# Mutations in a minibinder against TssJ

The binder covered a patch of strands and loops, edged by a helix, on the type VI secretion system lipoprotein TssJ from Rhodobacterales. This surface combined exposed hydrophobic side chains with lysines and accessible backbone groups.

Target sequence: MLAKLKLTGLSVIVAGVMAACTPSPTEVAMNVTASAGVNGGLPVKATIYYLNSTAKFNGADYASLTASPSAVLGADLVRKESVLLSPGQTKNVSAAFEGEGPAAIGVAVGFKAISTAKWRTTTSLVGGKVNTLTISLGANSVNISK

Starting design, a helical minibinder of 65 residues: DENYSEEEEEELREFFKEYTKVLLKRAPKTVEGYLKALEDRRVQYNEIEFKLLEEVVLKKIKELQ

The two are predicted to dock like this:
């Protein structure tokens, strides 16, 4: 009887402390929209990189980033995911992270004319909050708006 | 990514079927034309993705013959 009360009391205290110590999650809600004229009329792949820092992402060339994202980004890379879009298509993408989460996202887009495209962009995330973003894919460019 | 599930691979194959319809529309309708259009895309895709695109393009080449 005393052993059950001690265990029950300890479990309640530990559970309560753990719940009180958990920081607010960081959430990202993204609307990814490809224009009707996207990529010269070709379907396109957009890759979303969740990043602790943007320096390696911004310094990479497209081929290296695509072939070896973990090697190129190292510890900056928290998560990545891809979305496939046809011209005029919209897709919604979301992610959640415990606590502060990654500091930024980077979006890289596989445009056919990669050498003349604005194929990447970044934006910062606000830790512990819902980050609502629009990712717009144009003919040869990618942009993020908040 | 380097490891795709069976569902992800099938989604990529369907994406590449639509992709190759547009990509090959302006390529010369020859084996060489289709292979050049394929090879010009190598830098845009990782090894697994490129193999799936190649699979779709090779099926289109069979249709020429």
């Amino acid at each position: 009887m005393l052993a059950k009360l001690k265990l029950t009391g300890l479990s309640v205290i530990v559970a309560g402390v753990m719940a009180a110590c958990t920081p607010s999650p960081t959430e990202v809600a993204m609307n990814v929209t490809a224009s009707a004229g996207v990529n010269g009329g070709l379907p396109v792949k957009a890759t979303i990189y969740y990043l602790n820092s943007t320096a390696k992402f911004n310094g990479a060339d497209y081929a290296s980033l695509t072939a070896s994202p973990s090697a190129v980004l190292g510890a900056d890379l928290v998560r990545k995911e891809s979305v496939l879009l046809s011209p005029g298509q919209t897709k919604n993408v979301s992610a959640a992270f415990e606590g502060e989460g990654p500091a930024a996202i980077g979006v890289a887009v596989g445009f056919k004319a990669i050498s003349t495209a604005k194929w990447r962009t970044t934006t910062s995330l606000v830790g512990g909050k819902v980050n609502t973003l629009t990712i717009s894919l144009g003919a040869n460019s990618v942009n993020i708006s908040k | 990514d380097e490891n795709y599930s069976e569902e992800e691979e099938e989604e990529l194959r369907e994406f590449f079927k639509e992709y190759t319809k547009v990509l090959l529309k302006r390529a010369p309708k020859t084996v060489e034309g289709y292979l050049k259009a394929l090879e010009d895309r190598r830098v845009q895709y990782n090894e697994i993705e490129f193999k799936l695109l190649e699979e779709v393009v090779l099926k289109k080449i069979k249709e020429l013959q």

In the starting model, binder helix 1 laid E11, L12, F15, Y19 and V22 across target L42, P43, V44 and L84. From helix 2, R41 reached target K112, and Q44 reached target Y62 and F111. E49 in helix 3 formed a salt bridge with target K45.

All structures and binding changes here were computed predictions, and none was measured at the bench. Each candidate was made from the running best and compared with it, beginning with the starting design.

Candidate 1. The Q44M variant was predicted to bind less strongly. Binder Q44 had rested against target Y62, hydrogen-bonding to it through its own backbone and to the backbone of target F111 through its side chain. Methionine has a similar reach but no amide, and the variant could not be placed confidently on the target. The site may prefer a polar group beside the loop backbone.

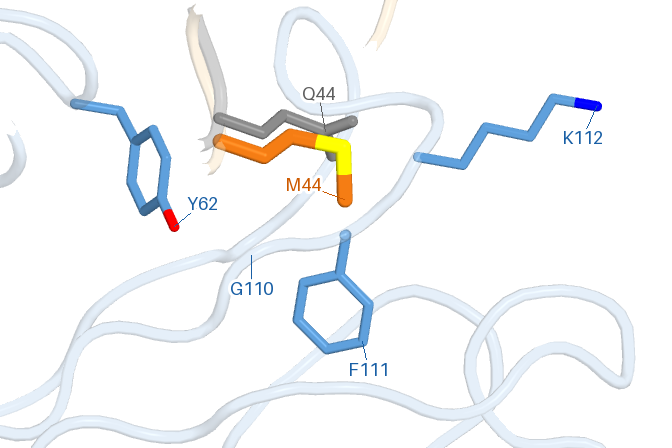
Q44M near target Y62, G110, F111 and K112, with the old side chain in gray, the new one in orange and target residues in blue. The close-ups each come from a single predicted structure, whose polar contacts are dashed; only those that persist from model to model count as bonds in the text.

Candidate 2. In predicted binding, the V43Q variant was impaired. V43, in binder helix 2, had only grazed target Y62, A63 and T66, and with glutamine the binding arrangement became uncertain. A longer, polar side chain may have been hard to accommodate at this edge, although such light contacts offered little evidence.

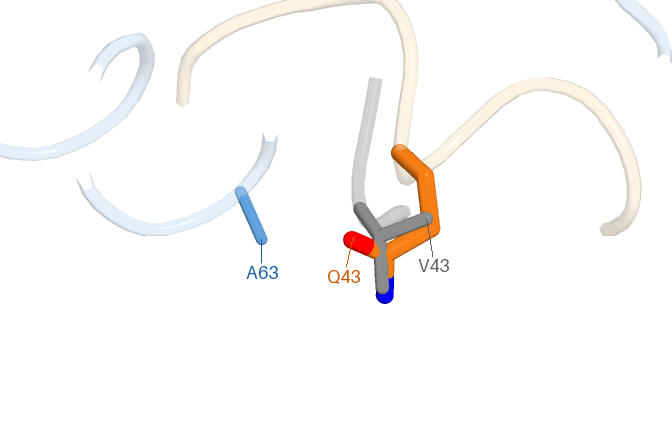
V43Q beside target A63.

Candidate 3. For E11D, the computed call was that binding stayed flat. E11, in binder helix 1, had leaned on target L84, whereas aspartate, one methylene shorter, kept no consistent contact. That packing apparently contributed little, and the mutation was not carried forward.

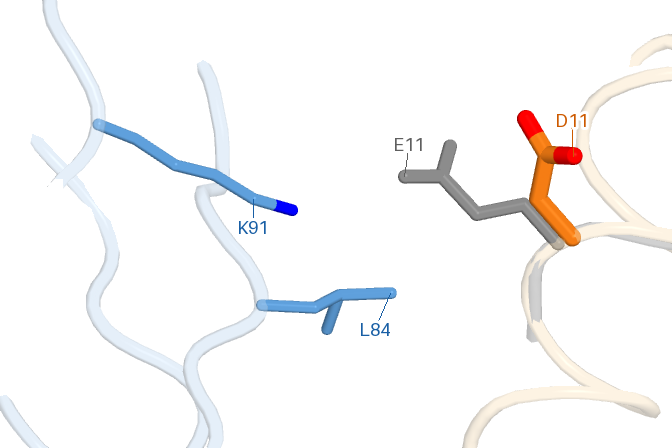
E11D with target L84 and K91.

Candidate 4. F15V impaired binding in the prediction. The ring of F15, in binder helix 1, had covered target P43, V44 and L84, and the valine variant found no reliable placement. Valine is also hydrophobic, but it was probably too short to span these residues, which come from separate stretches of the target chain.

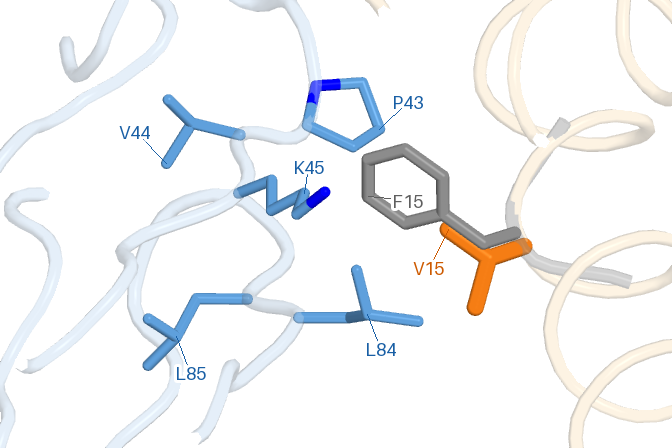
F15V laid onto the earlier design's pose, with target P43, V44, K45, L84 and L85.

Candidate 5. With D1S in the binder, predicted binding stayed put. D1, in the loop at the binder's N-terminus, had no lasting target contact to lose, which fitted the neutral result. The serine variant's position on the target was uncertain, however, and aspartate was retained.

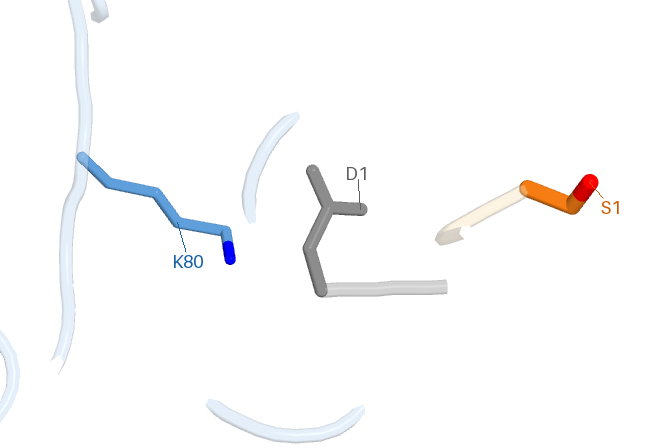
D1S superimposed on the earlier design's pose, with target K80.

Candidate 6. The Q44F variant was expected to bind less strongly. Glutamine's contacts from helix 2 to target Y62 and F111 gave way to a poorly defined complex. An aromatic ring might seem a good partner for a tyrosine, but it cannot replace an amide's hydrogen bond. As with methionine, the result suggested that hydrophobic bulk was a poor substitute here.

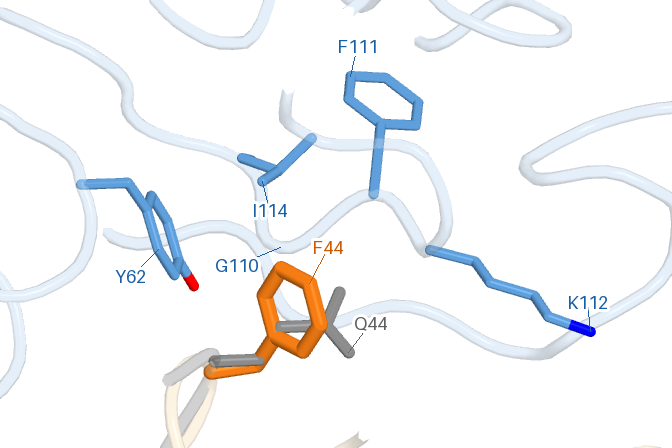
Q44F among target Y62, G110, F111, K112 and I114.

Candidate 7. As modelled, the F15A variant was impaired in binding. Alanine left only a methyl group where the binder's ring had met target P43, V44 and L84, and no dependable pose emerged. Together with the valine result, this pointed to a need for a large side chain over the hydrophobic patch.

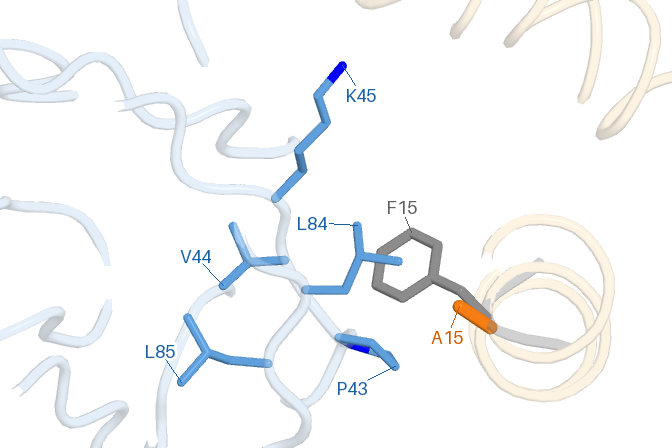
F15A laid onto the earlier design's pose, facing target P43, V44, K45, L84 and L85.

Candidate 8. The prediction for L12Y was that binding went down. L12, in binder helix 1, had sat against target L84 in a leucine-to-leucine contact, while the tyrosine variant could not be docked with confidence. Its larger, rigid ring and polar hydroxyl may have fitted poorly in a space that suited an aliphatic side chain.

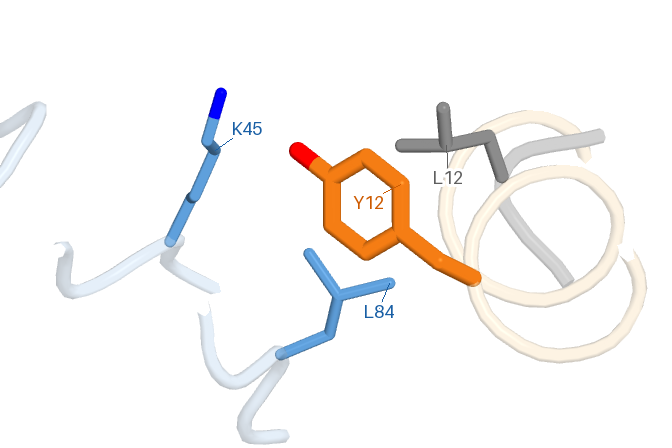
L12Y overlaid on the earlier design's pose, with target K45 and L84.

Candidate 9. E49R was predicted to impair binding. E49, in binder helix 3, had formed the salt bridge with target K45, and the arginine variant had no well-supported placement. Reversing the charge probably replaced an attraction to the lysine with a repulsion.

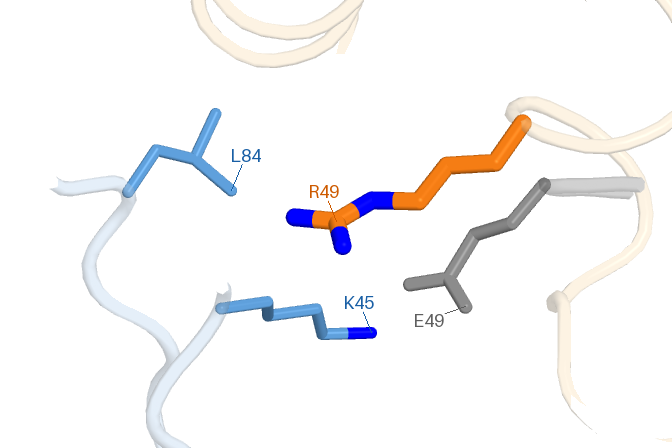
E49R laid onto the earlier design's pose, near target K45 and L84.

Candidate 10. When E18I was made, computed binding stayed about where it was. Glutamate and isoleucine alike only brushed target P43 from binder helix 1. The added hydrophobic surface seemingly found little to bury itself against, and the mutation was not kept.

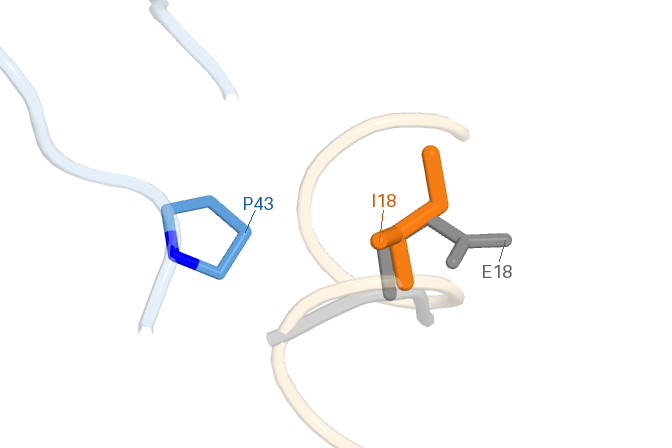
E18I beside target P43.

Candidate 11. The V43P variant was predicted to bind about as strongly. Valine's glancing contacts with target Y62, A63 and T66 disappeared, and proline made no persistent ones. Proline often disturbs a helix, so its tolerance where glutamine had done worse suggested that compactness mattered more here than those contacts. Valine stayed in the binder.

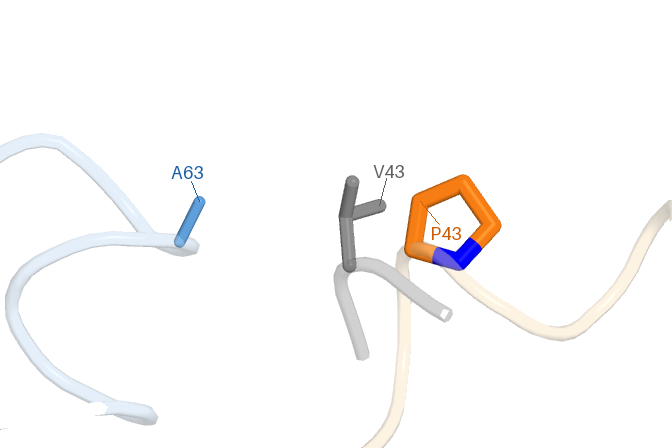
V43P beside target A63.

Candidate 12. In modelled binding, the L23F variant was impaired. L23, in binder helix 1, had lain just within reach of target L42 and K112, and with phenylalanine the complex was no longer clearly defined. The ring may have crowded the interface or disturbed the binder's own packing.

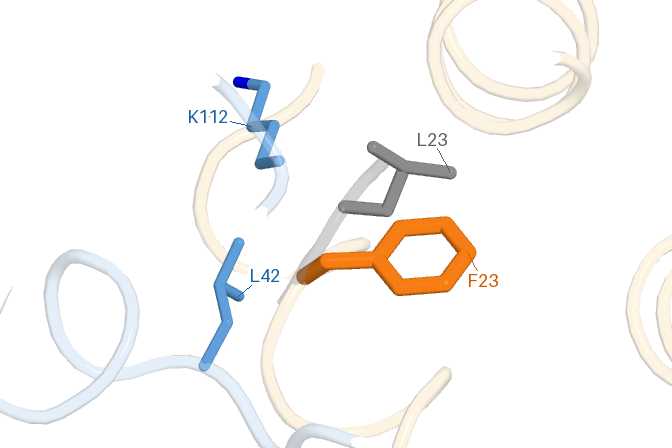
L23F with target L42 and K112.

Candidate 13. For D1Q, predicted binding was flat. The binder's terminal aspartate had no regular partner on the target, and the glutamine variant, like the serine one, was placed without confidence. Removing this charge appeared to matter little, and the starting design remained the running best.

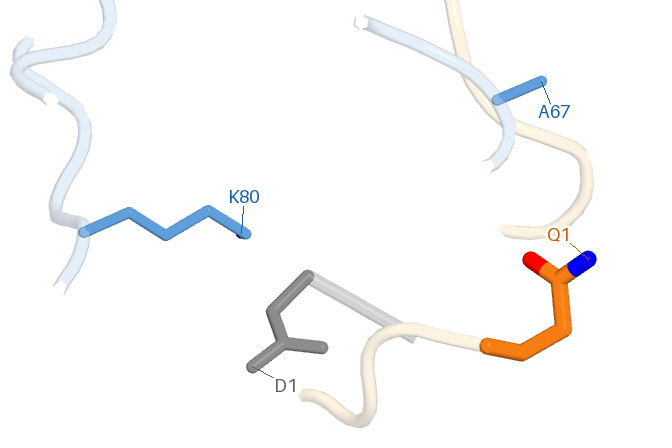
D1Q superimposed on the earlier design's pose, with target A67 and K80.

Candidate 14. R26Y greatly improved predicted binding. Neither arginine nor tyrosine at this helix 1 position held a steady contact with the target, although elsewhere binder D1 came to rest on target P69. The contacts did not explain so large a gain. An indirect effect on the binder's fold or charge was possible. This candidate became the running best.

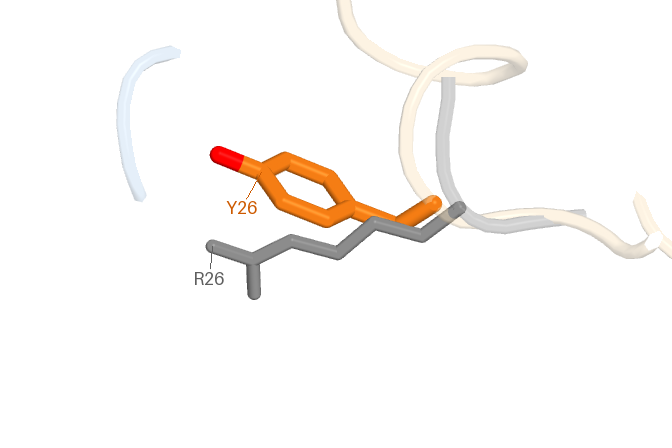
R26Y, with no target residue close enough to be drawn.

Candidate 15. With Q44M added to the R26Y design, predicted binding went down sharply. In the running best, binder Q44 had kept its backbone hydrogen bond to target Y62, bonded to the backbones of target G110 and F111, and lain against target K112. Methionine again left the pose unresolved, supporting the inference that this loop suited an amide better than a nonpolar side chain.

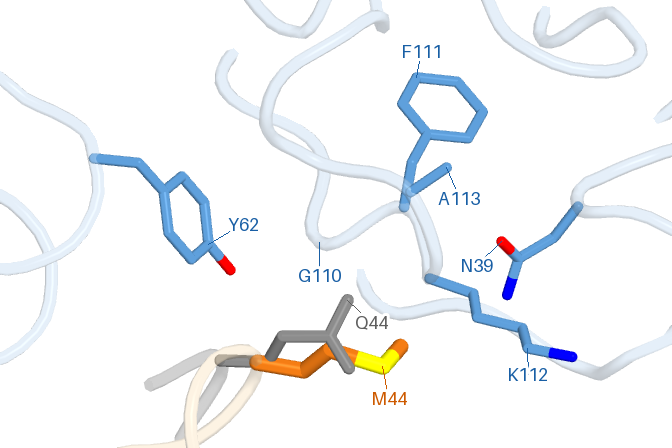
Q44M among target N39, Y62, G110, F111, K112 and A113.

Candidate 16. The L23F variant of the R26Y design was predicted to bind far less strongly. Binder L23 had only skimmed target L42, yet phenylalanine once more gave no trustworthy placement. A lightly contacting residue can still have little room around it, which may have been the case here.

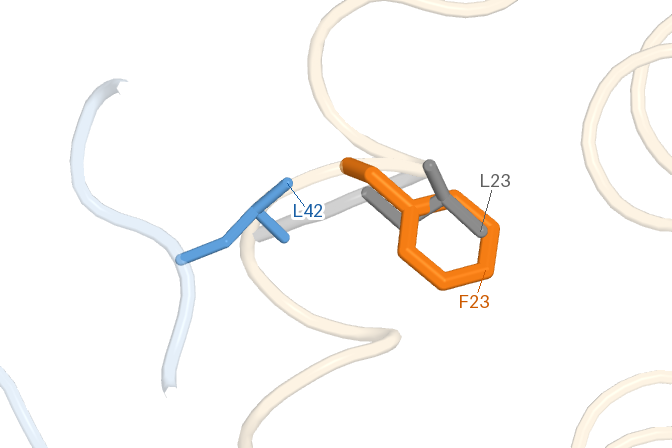
L23F laid onto the earlier design's pose, beside target L42.

Candidate 17. In computed binding, the R41S variant was much improved. R41, in binder helix 2, had pressed against target K112, bringing like charges together, whereas the small, neutral serine made only slight contact with it. Relief of that repulsion was a plausible cause. The interface also shifted: binder N46 gained packing against target T66, and binder Q44 exchanged its hydrogen bond to the target F111 backbone for packing on that residue. R26Y/R41S became the running best.

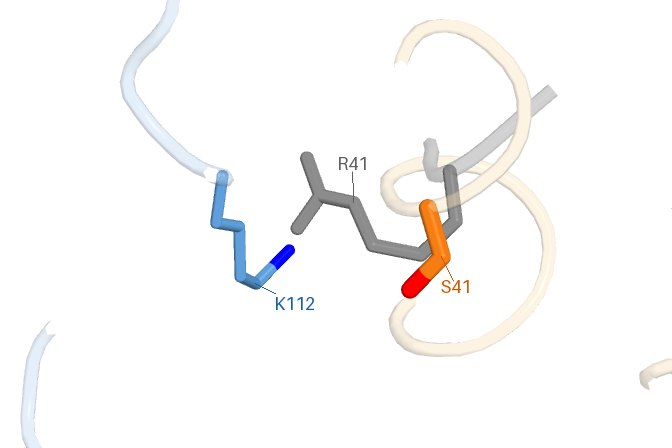
R41S beside target K112.

Candidate 18. The computed call for E49P was a steep fall in binding. Binder E49 had both packed against target K45 and paired with its charge, while the proline variant had no settled pose. As with arginine, loss of the salt bridge was a likely contributor, and proline may also have distorted helix 3.

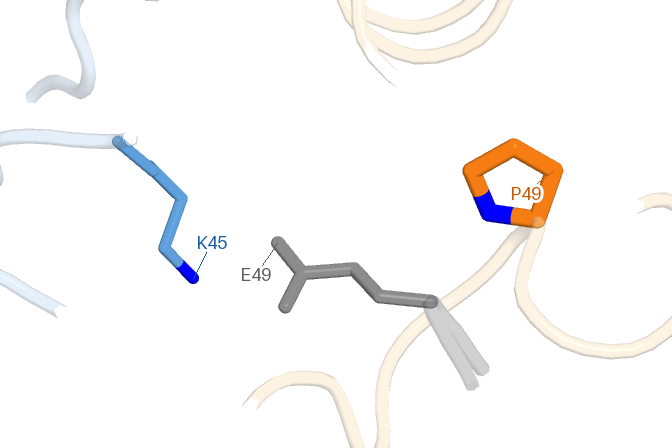
E49P overlaid on the earlier design's pose, with target K45.

Candidate 19. L23I impaired predicted binding. Binder L23 had made faint contact with target L42 and K112, and isoleucine kept only the touch on L42. That small difference hardly explained the result. Since both a beta-branched isomer and an aromatic ring did worse, leucine's particular shape probably suited this place in helix 1. The mutation was dropped.

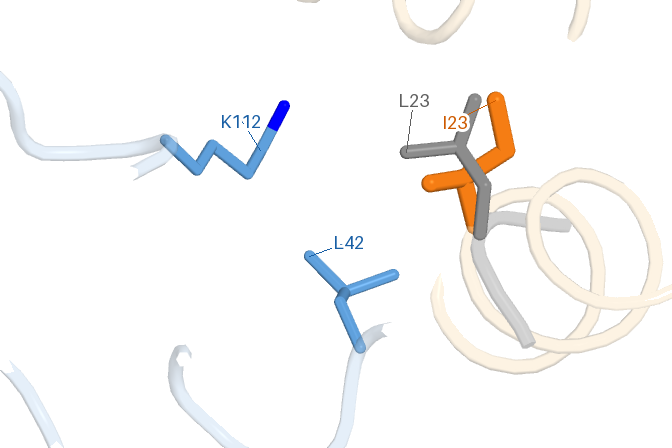
L23I with target L42 and K112.

The best design overall was R26Y/R41S, which had a confidently modelled interface and far better predicted binding than the start.

Final sequence: DENYSEEEEEELREFFKEYTKVLLKYAPKTVEGYLKALEDSRVQYNEIEFKLLEEVVLKKIKELQ

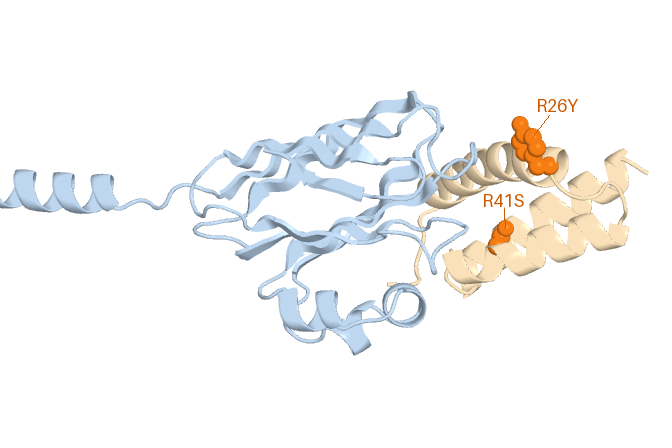
The whole final complex, with the target in pale blue, the binder in pale orange and the side chains changed by R26Y/R41S as orange spheres.

The predictions favored a binder whose first helix covered the target's hydrophobic patch. That meant a large side chain like F15 over target P43, V44 and L84, an aliphatic L12 against target L84, and leucine at binder position 23. Binder Y19 and V22 covered target L42 but were never varied. In the final model, binder E11 paired with target K91, E18 hydrogen-bonded to target S86, and D1 met target P69 and S70, although these positions had tolerated mutation in the starting design.

Beyond that patch, the predictions favored an acidic residue at binder position 49 for target K45, and glutamine at 44 between target Y62 and the loop carrying F111 and K112. Glutamine's hydrogen bond to the F111 backbone appeared dispensable, since the final design lacked it. A compact residue suited binder position 43, where valine ended up against target I114. The large predicted gains came from a small, neutral serine at 41 and, for unclear reasons, tyrosine at 26. The changes to avoid, by these predictions, were placing positive charge opposite target K45 or K112, shrinking binder F15, adding aromatic bulk at 12 or 23, and using isoleucine at 23, hydrophobic residues at 44 or proline at 49.